Target: PEPxxWA-CTERM sorting domain-containing protein from *Sphingomonas aliaeris*, MKMMNKALLGAAVAVSALSAATPALATVYVVNRTIGGASVIGTITTDSTIGVIREGNITDFSLTFDGSAGPLTANKATGTTIVVGSALVASATEMTFDYSSSENGLILGMNDFSAFLCSVSVDISCTGGDKGVTQIIYNNAAFIQPLTGVQAFATVATAAVPEPATWGMMIAGFGVMGAALRTRRRTMKVAFG
Starting antibody, heavy and light variable domains: VH: EVQLVQSGGGLVQPGRSLRLSCTASGFSLYNYKDSWVRQAPGKGLEWVGFILLLLRRITTEYAASVKGRFTISRDDSKSIAYLQMNSLKTEDTAVYYCTRRISYIVYWGQGTLVTVSS VL: DVVMTQSPLSLPVTPGEPASISCRSSQSYESSDGKHLLDWYLQKPGQSPQLLIYLESNRLSGVPDRFSGSGSGTDFTLKISRVEAEDVGVYYCMQGQNYSPETFGPGTKVDIK

Structure prediction before any mutation:
């Protein structure tokens, strides 16, 4: 229990949730897009914030851009995350982007910009003059999909953290037939039915 | 309609500094690339560097010959791009052009002569 | 790093005759519609470069239809069906995207015989 042992001393910094030092929750969203000859498949991981997603709420991503020249991969540690404005919104089931909004954008991709996913509102451009679009940049080429209104951008990963007993028995069956296990690897927030 | 109007330039001695300006009008606020291209007397076109504004984030890149000496910057409130040229060398003598790429069309300024001579 | 070459470097022409300029790149970039991100410029004597062709084959508005561009892979061609005196100058190919350097060929000087 993290009732600060100096809770009285640290009361000025007491957080609203004086819970034990539990692992931070994480929610994983799946991205799966194909535009022309390019695809992007992978995940965006958040701090489990519901509502407007700011740049700081994205704690990781892992994306594979694929097409005629083979796969290119990026993640947050080696790549670029940009979120402008408030059009990226997370719910219990999905992450949406409002393409008809104003002054909003999202980029996830490689630091050298040879591959990235970009979504922008009606008054902003990813690569030049195309507005209100999602683009996949892949091998330095642009693949563009115009969009309007609020659209699904990513969906919550269906791999819920299982109840220990149920998944223990199933993992035991597949891995060792004795895979009673702990679920800490699945610290990601997964959710909803 | 995009217009690029350049100012600055002139004759300077080696080792000195000079700042070129490029005023843009009729451009997108969010995603564009402004580049500087130079042409030494009697020579071809040489890329100097760019500033890329991508979702309000700024990325710069420079040719190896000027990296560490030249800096590209922008004042969005005035719609001006700058090329700050420090530690100028005689081989930097050229006409300097600013350019802006909007979608697939590149627009050019009129050019500004920089002469570096003792 | 992209390397661009042009052939020929000097092209004397007779007015009214066709002319052809080749450009080769060490690698190419495609747009979503499959065209290469390759531009052709003309720099007339004493002037700034003027865009003629973008996306390999698209003429900029106001460019005469005697200019045409084509390409395949890393090889690109600018053709002038009937050269006129006003076409004299240096022709450059250039490759670049919003997020890459503008890489120029060495230029082809077109001049009247």

No binding was measured for anything described here; the structures and every effect are computed predictions.

The first trial combined heavy Y30R with light N98F/S100K, numbering residues sequentially along each chain. Tyr30 sat in CDR-H1, and Asn98 and Ser100 in CDR-L3; the starting model was too uncertain to show what they touched. Together the substitutions were predicted to boost binding, and this became the best design so far. In the new model, light Phe98 lay against the target's Thr127 and Gly128, and light Lys100 hydrogen-bonded to Ser114. Heavy Arg30 sat near the target's Lys131, a like charge that probably did not help, so the gain more likely came from the light chain.

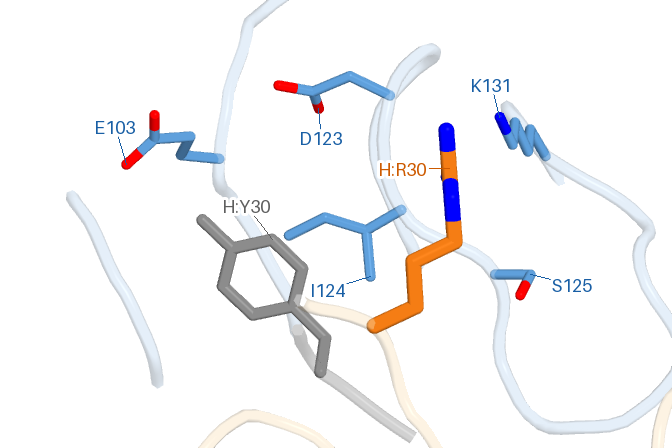
Heavy Y30R, with the old side chain in gray, the new one in orange and target residues including Glu103, Asp123 and Lys131 in blue. Each close-up shows one of several predicted models, with close polar atoms joined by dashes; some don't hold up in repeat predictions, and the text doesn't count them.

Trial 2 brought light Y54I/N58F/Q97L. Tyr54, in the framework, and Asn58, in CDR-L2, had no lasting contact with the target, while Gln97 in CDR-L3 hydrogen-bonded to Asn140 and rested against it. The combination was computed to be unfavorable, and the best design so far stayed in place. No reliable pose came with it, but leucine cannot make the side-chain hydrogen bonds that glutamine can, which may have contributed.

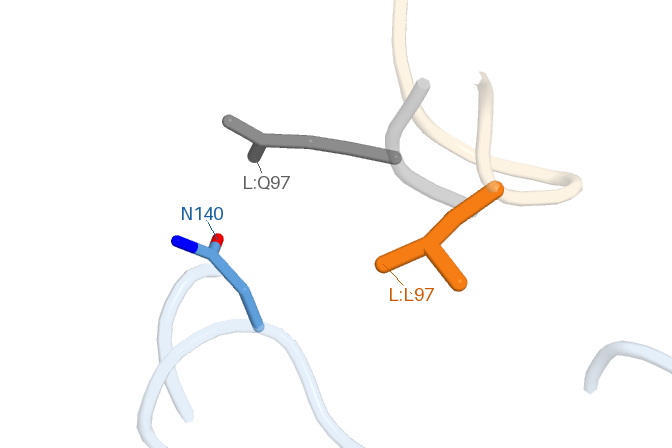
Light Q97L beside the target's Asn140.

Trial 3 tested light D33N/Q97H/K100S. Asp33 in CDR-L1 had no steady partner; Gln97 held Asn140, and Lys100 hydrogen-bonded to Ser114. The modelled interface deteriorated sharply, and the substitutions were dropped. The new contacts could not be read with any confidence. Serine is much shorter than lysine and uncharged, so a lost reach toward Ser114 is one possible reason.

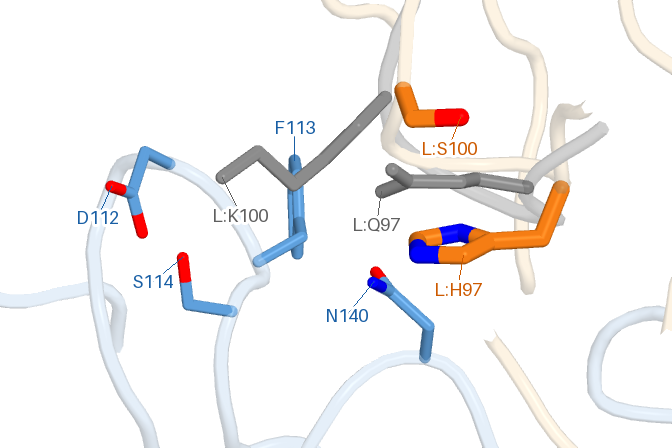
Light Q97H and K100S laid onto the earlier design's pose, near the target's Asp112, Ser114 and Asn140.

In trial 4 the substitutions were heavy S103I/Y104I, side by side in CDR-H3. The Ser103 side chain hydrogen-bonded to the backbone of the target's Gly128; Tyr104 had no lasting contact. This variant came out far behind in the prediction and was not kept. Its pose was unclear, but isoleucine has no polar side-chain group with which to replace serine's hydrogen bond.

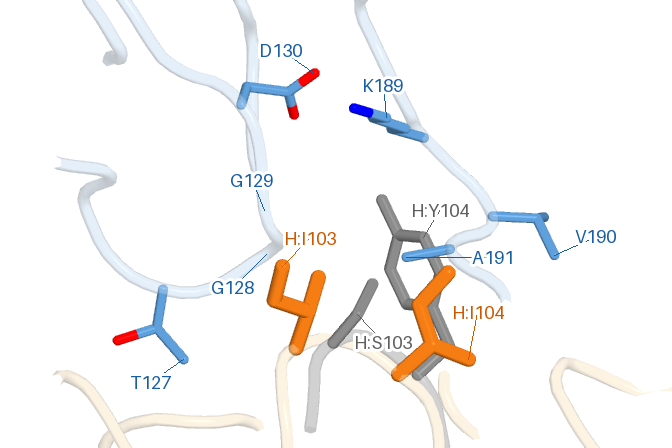
Heavy S103I and Y104I laid onto the earlier design's pose, near the target's Thr127, Gly128 and Asp130.

Trial 5 joined heavy L29E/R101Y to light E30K. None of the old residues, in CDR-H1, CDR-H3 and CDR-L1 respectively, held a steady target contact. The modelled interface improved, and the variant became the best design so far. The antibody shifted on the target: light residue 30 now formed backbone-to-backbone hydrogen bonds with Asn140 and Ala142 and lay on Ala141, while heavy Glu29 and Tyr101 still had no firm partner. Because those bonds ran through the backbone, the lysine's charge does not explain them, and the gain cannot be assigned to one substitution.

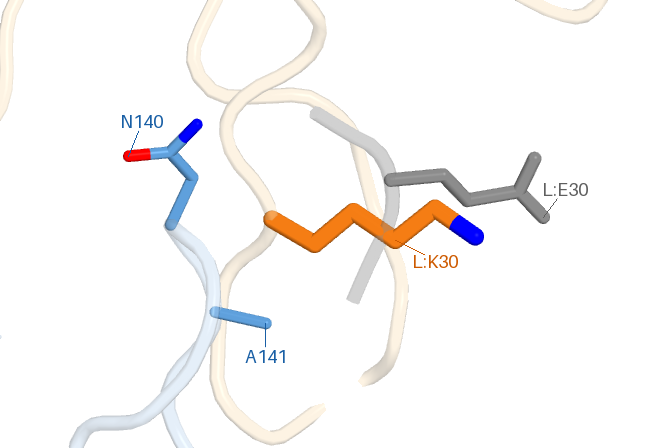
Light E30K, with the old binder laid onto the new pose, near the target's Asn140 and Ala141.

Trial 6 introduced heavy L52Y/L55F and light Q97L. In CDR-H2, Leu52 grazed Phe113, and Leu55 was buried among Ile82, Gly105, Leu106 and Ile107; light Gln97 now only brushed Asn140. Binding was predicted to diminish greatly, so the best design so far was unchanged. Yet Tyr52 packed more fully on Phe113, and Phe55 reached Val84, Val120 and Ile124 while losing Leu106. The contacts do not explain the result, though the bulkier rings may have fitted poorly.

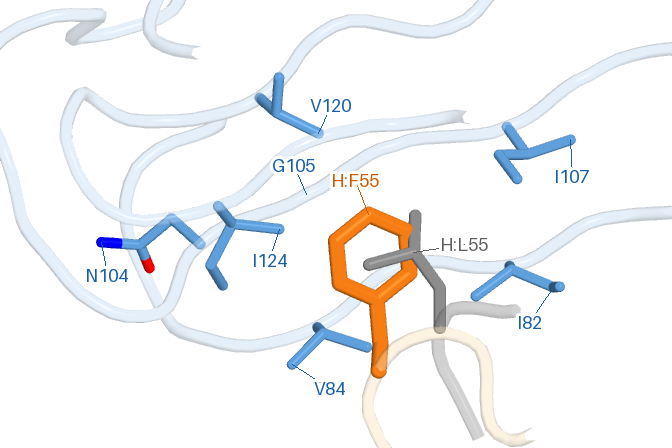
Heavy L55F among the target's Ile82, Val84, Ile107, Val120 and Ile124.

Trial 7 paired heavy R30K/N31P with light S32T. In the shifted pose, Arg30 made salt bridges with Glu103 and Asp123, the Asn31 side chain hydrogen-bonded to the backbone of Ser125, and light Ser32 bonded to Asp130 and touched Ile144. The set was computed to be strongly unfavorable and went no further. No dependable pose emerged. Lysine keeps the positive charge, so loss of charge is not the cause; proline's inability to replace asparagine's side-chain hydrogen bond is a likelier factor.

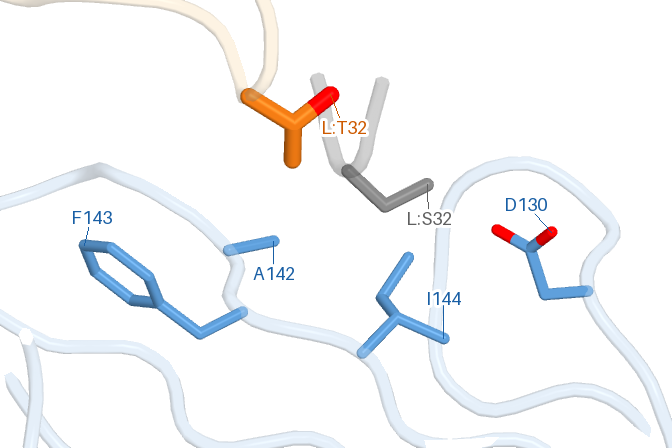
Light S32T near the target's Asp130, Ala142 and Ile144.

Trial 8 placed R30W in the heavy chain and S32I/Y99W in the light. Arg30 and Ser32 had the partners just described, and Tyr99 in CDR-L3 lay among Phe113, Phe116, Thr127 and Ile137. The variant came out behind in the prediction and was set aside. Trp30 still touched Glu103 and gained Ile124, Ile32 kept only Ile144, and Trp99 kept all of its neighbors. The likely cost was polar: uncharged tryptophan cannot form arginine's salt bridges, nor can isoleucine replace serine's hydrogen bond.

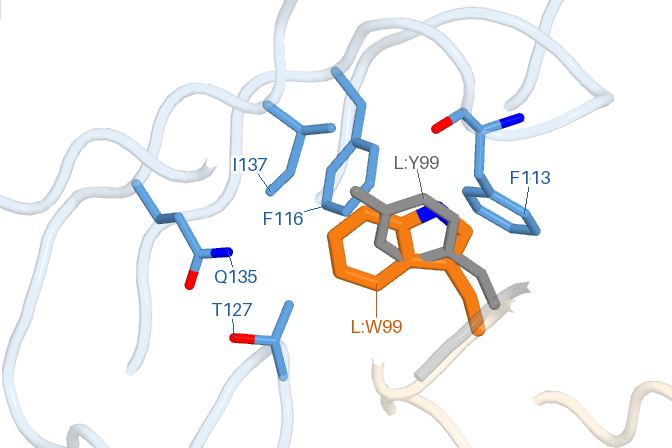
Light Y99W near the target's Phe113, Phe116, Thr127 and Ile137.

Trial 9 combined heavy R30Y with light S28K/Y29L. Arg30 held its acidic partners; in CDR-L1, Ser28 skimmed Asn140 and Tyr29 packed against it. Binding was predicted to fall steeply, leaving the best design so far as it was. The pose moved, none of the new side chains found a lasting contact, and the light residue 30 backbone lost its bond to Asn140. Losing arginine's charge and tyrosine's aromatic ring may both have mattered.

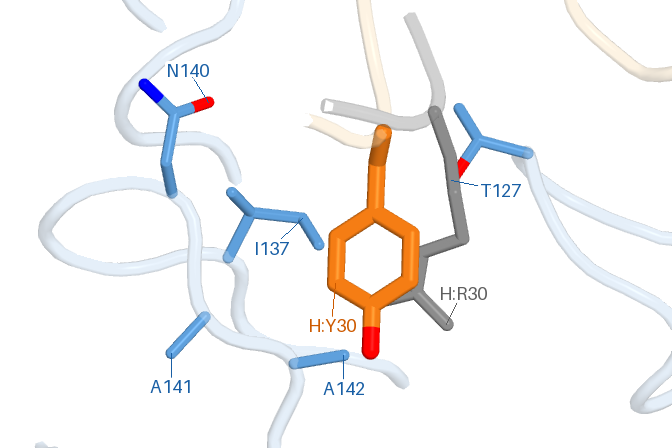
Heavy R30Y, with the old binder laid onto the new pose, near the target's Thr127, Asn140 and Ala142.

Trial 10 used heavy R57A/Y104W and light Y29R. Arg57 in CDR-H2 lay on Ile82, Tyr104 on Gly128, and light Tyr29 on Asn140. The modelled interface deteriorated markedly, and the variant was rejected. Ala57 still touched Ile82, and Trp104 spread over Gly128, Gly129 and Asp130, but Arg29 merely grazed Asn140, and the light residue 30 backbone lost its bonds to Asn140 and Ala142. Weaker light-chain anchoring is the plainest explanation, perhaps because arginine lacks tyrosine's aromatic face.

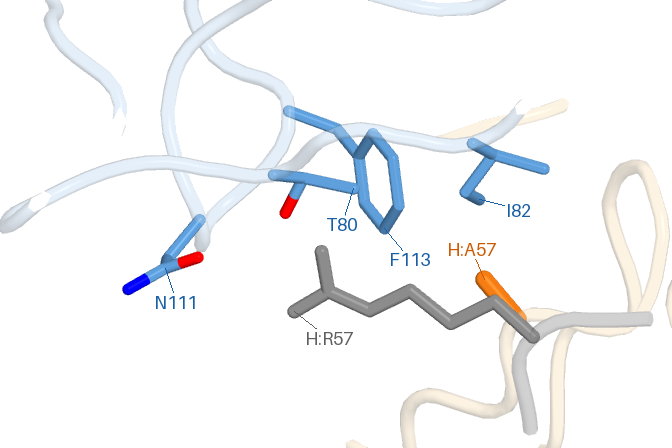
Heavy R57A near the target's Thr80, Ile82 and Phe113.

Trial 11 tried heavy R30W/Y104S. Arg30 bridged to Glu103 and Asp123, and Tyr104 rested on Gly128. The pair was computed to be unfavorable, so neither substitution was carried forward. Trp30 packed on Val84, Glu103 and Ile124, while Ser104 only skimmed Thr127 and Gly128. More nonpolar contact at position 30 evidently did not make up for the rest; the lost salt bridges and serine's smaller surface are both plausible causes.

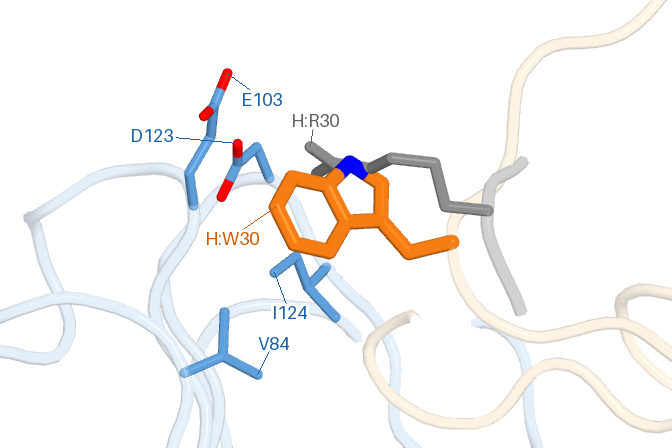
Heavy R30W near the target's Val84, Glu103, Asp123 and Ile124.

Trial 12 consisted of heavy N31D and light Q97A. The Asn31 side chain hydrogen-bonded to the backbone of Ser125, and Gln97 only brushed Asn140. The variant was predicted to boost binding by a large margin and became the best design so far. Asp31 kept the hydrogen bond and also packed on Ile124 and Ser125; in the shifted pose, the heavy Arg56 side chain bonded to the backbone of Asp123. Aspartate is about the size of asparagine but negatively charged, which may suit this spot near Lys131, though the two substitutions were not separated.

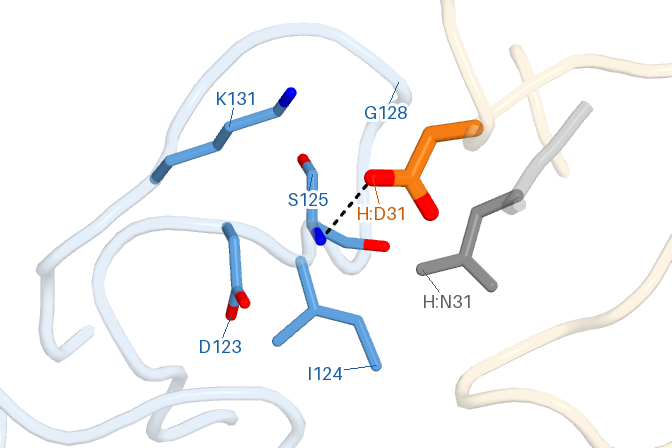
Heavy N31D near the target's Asp123, Ile124, Ser125 and Lys131.

Trial 13 set heavy S103D beside light S31N. Ser103 bonded to Gly128 through both its backbone and its side chain; light Ser31 grazed Ala142. The prediction was essentially level, and the best design so far was retained. Asp103 kept the backbone bond but lost the side-chain one, Asn31 grazed Ala142 as before, and light Ser32 lost its bond to Asp130. Either those polar contacts counted for little, or something not visible in the contacts offset them.

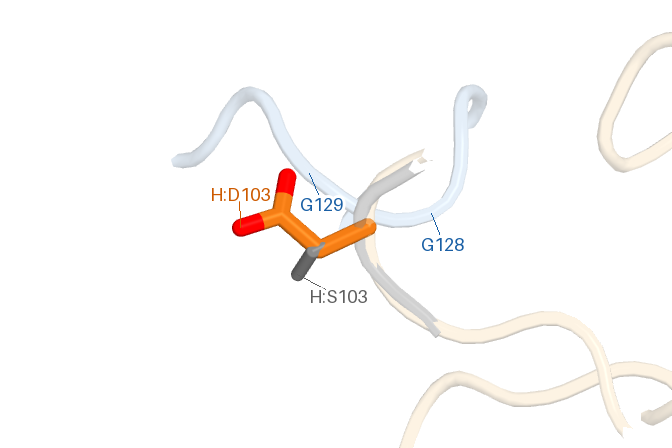
Heavy S103D near the target's Gly128 and Gly129.

Trial 14 carried heavy K33Q/L54I and light G96S. Lys33 in CDR-H1 and Gly96 in CDR-L3 had no steady target contact; Leu54 in CDR-H2 packed on Ile107, Phe113 and Cys126. Predicted binding dropped heavily, and the variant was discarded. Ile54 kept only Phe113, and heavy Glu29 lost its salt bridge with Lys131. Isoleucine is as nonpolar as leucine but differently shaped, so a poorer fit is possible, though the other changes may have contributed.

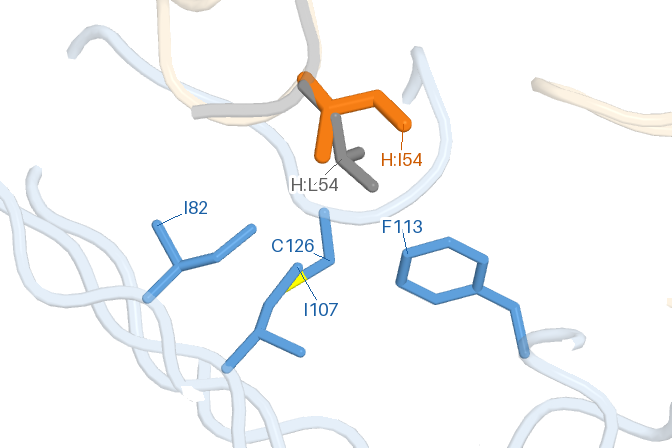
Heavy L54I near the target's Ile82, Ile107, Phe113 and Cys126.

Trial 15 comprised heavy R57V and light Y29L/S31W. Arg57 now made a salt bridge with Glu55, Tyr29 packed on Asn140, and Ser31 skimmed Ala142. The design fell far behind in the prediction, and the best design so far stood. Trp31 gained broad contact with Thr127, Ile137 and Asn140 through Ala142, but Val57 had only Ile82, and Leu29 had no firm partner. Valine cannot replace arginine's salt bridge, a likely part of the loss.

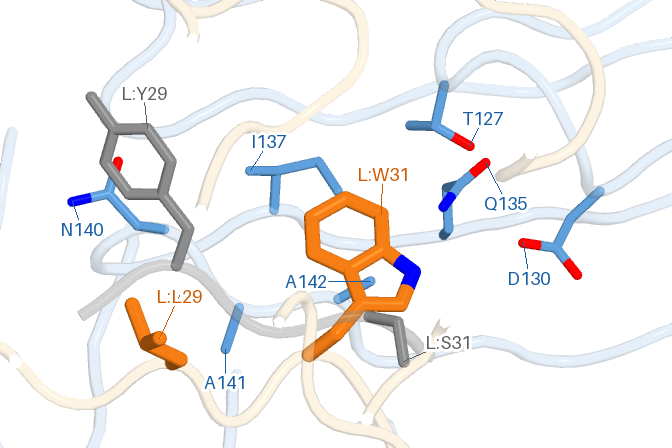
Light S31W and Y29L near the target's Thr127, Ile137, Asn140 and Ala142.

Trial 16 returned to heavy L54I, now with light S31N. Leu54 sat against Ile107, Phe113 and Cys126, and Ser31 grazed Ala142. The modelled interface deteriorated, and the variant was not adopted. Both new residues kept their predecessors' contacts, so the contacts leave the loss unexplained. Since S31N had also been part of the level result in trial 13, L54I is the likelier source, perhaps through a subtly poorer fit.

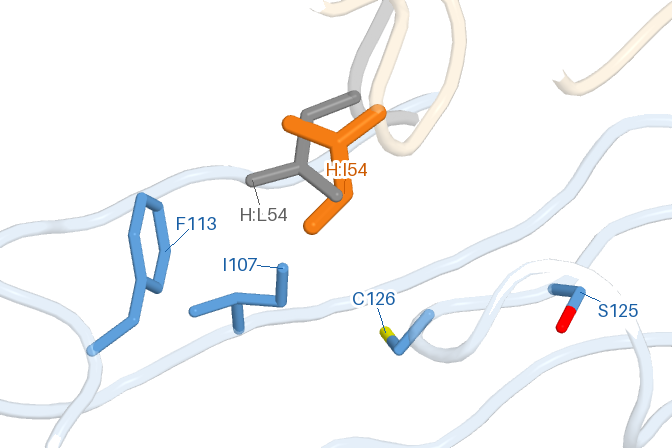
Heavy L54I near the target's Ile107, Phe113 and Cys126.

Trial 17 changed only the heavy chain, with K33Q/I102D/S103D. Lys33 and Ile102 had no lasting contact, while Ser103 bonded to Gly128 through backbone and side chain. Binding was predicted to diminish severely, and the substitutions were not kept. Asp103 now just grazed Gly128 and Gly129, and Asp31 lost its contacts with Ile124 and Ser125. As S103D had been part of a level result before, the added K33Q and I102D probably mattered, although neither old residue's contacts show why.

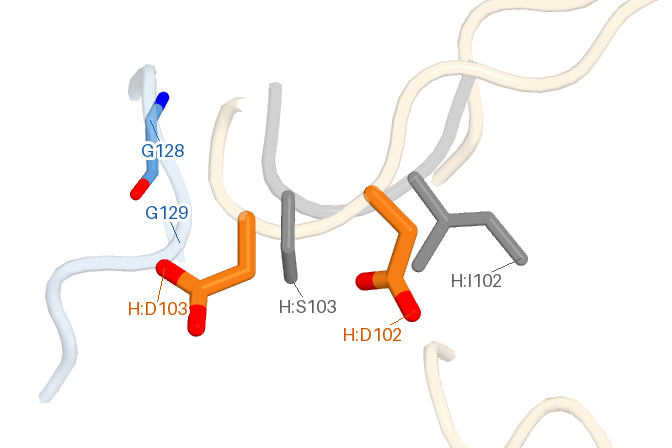
Heavy S103D and I102D near the target's Gly128 and Gly129.

The best design overall was the one from trial 12, predicted to be far better than the start: VH: EVQLVQSGGGLVQPGRSLRLSCTASGFSERDYKDSWVRQAPGKGLEWVGFILLLLRRITTEYAASVKGRFTISRDDSKSIAYLQMNSLKTEDTAVYYCTRYISYIVYWGQGTLVTVSS VL: DVVMTQSPLSLPVTPGEPASISCRSSQSYKSSDGKHLLDWYLQKPGQSPQLLIYLESNRLSGVPDRFSGSGSGTDFTLKISRVEAEDVGVYYCMQGAFYKPETFGPGTKVDIK

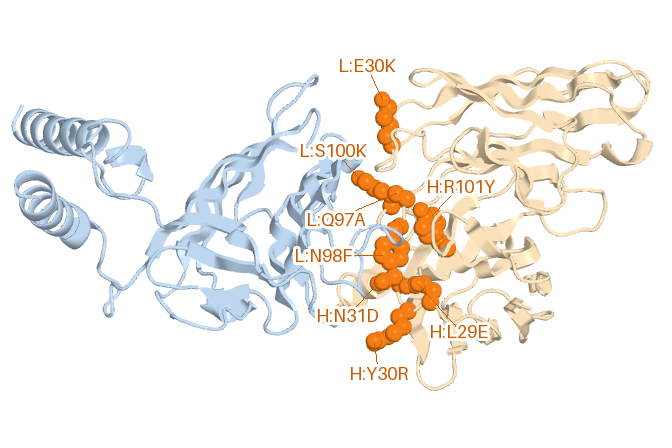
The whole final complex, with the target in pale blue, the binder in pale orange and the side chains that differ from the start as orange spheres.

For this target, the predictions favor a heavy chain that pairs charges around a greasy center. Leucines at 54 and 55 fill the nonpolar patch formed by Ile82, Leu106, Ile107, Phe113 and Ile124; isoleucine at 54 and phenylalanine at 55 appeared only in losing combinations. Around them, arginines at 30, 56 and 57 answer the target's Glu103 and Glu55, and Glu29 answers Lys131. Lysine, tryptophan and tyrosine at 30 all featured in losses, as did alanine and valine at 57. At 31, a small acidic residue looks best and proline looks risky. At 103, the backbone bond to Gly128 seems worth keeping, while the choice between serine and aspartate remains open.

On the light chain, the predictions favor aromatic residues at 29, 98 and 99, a small polar serine at 32 and a long, positively charged lysine at 100. The residue 30 backbone also helps hold Asn140 and Ala142. Position 97 can apparently be as small as alanine. Larger side chains and added contact were no guarantee of a gain, and heavy Lys33 is best left alone despite touching nothing steadily. Most substitutions were tested in company, so these are leanings rather than isolated effects.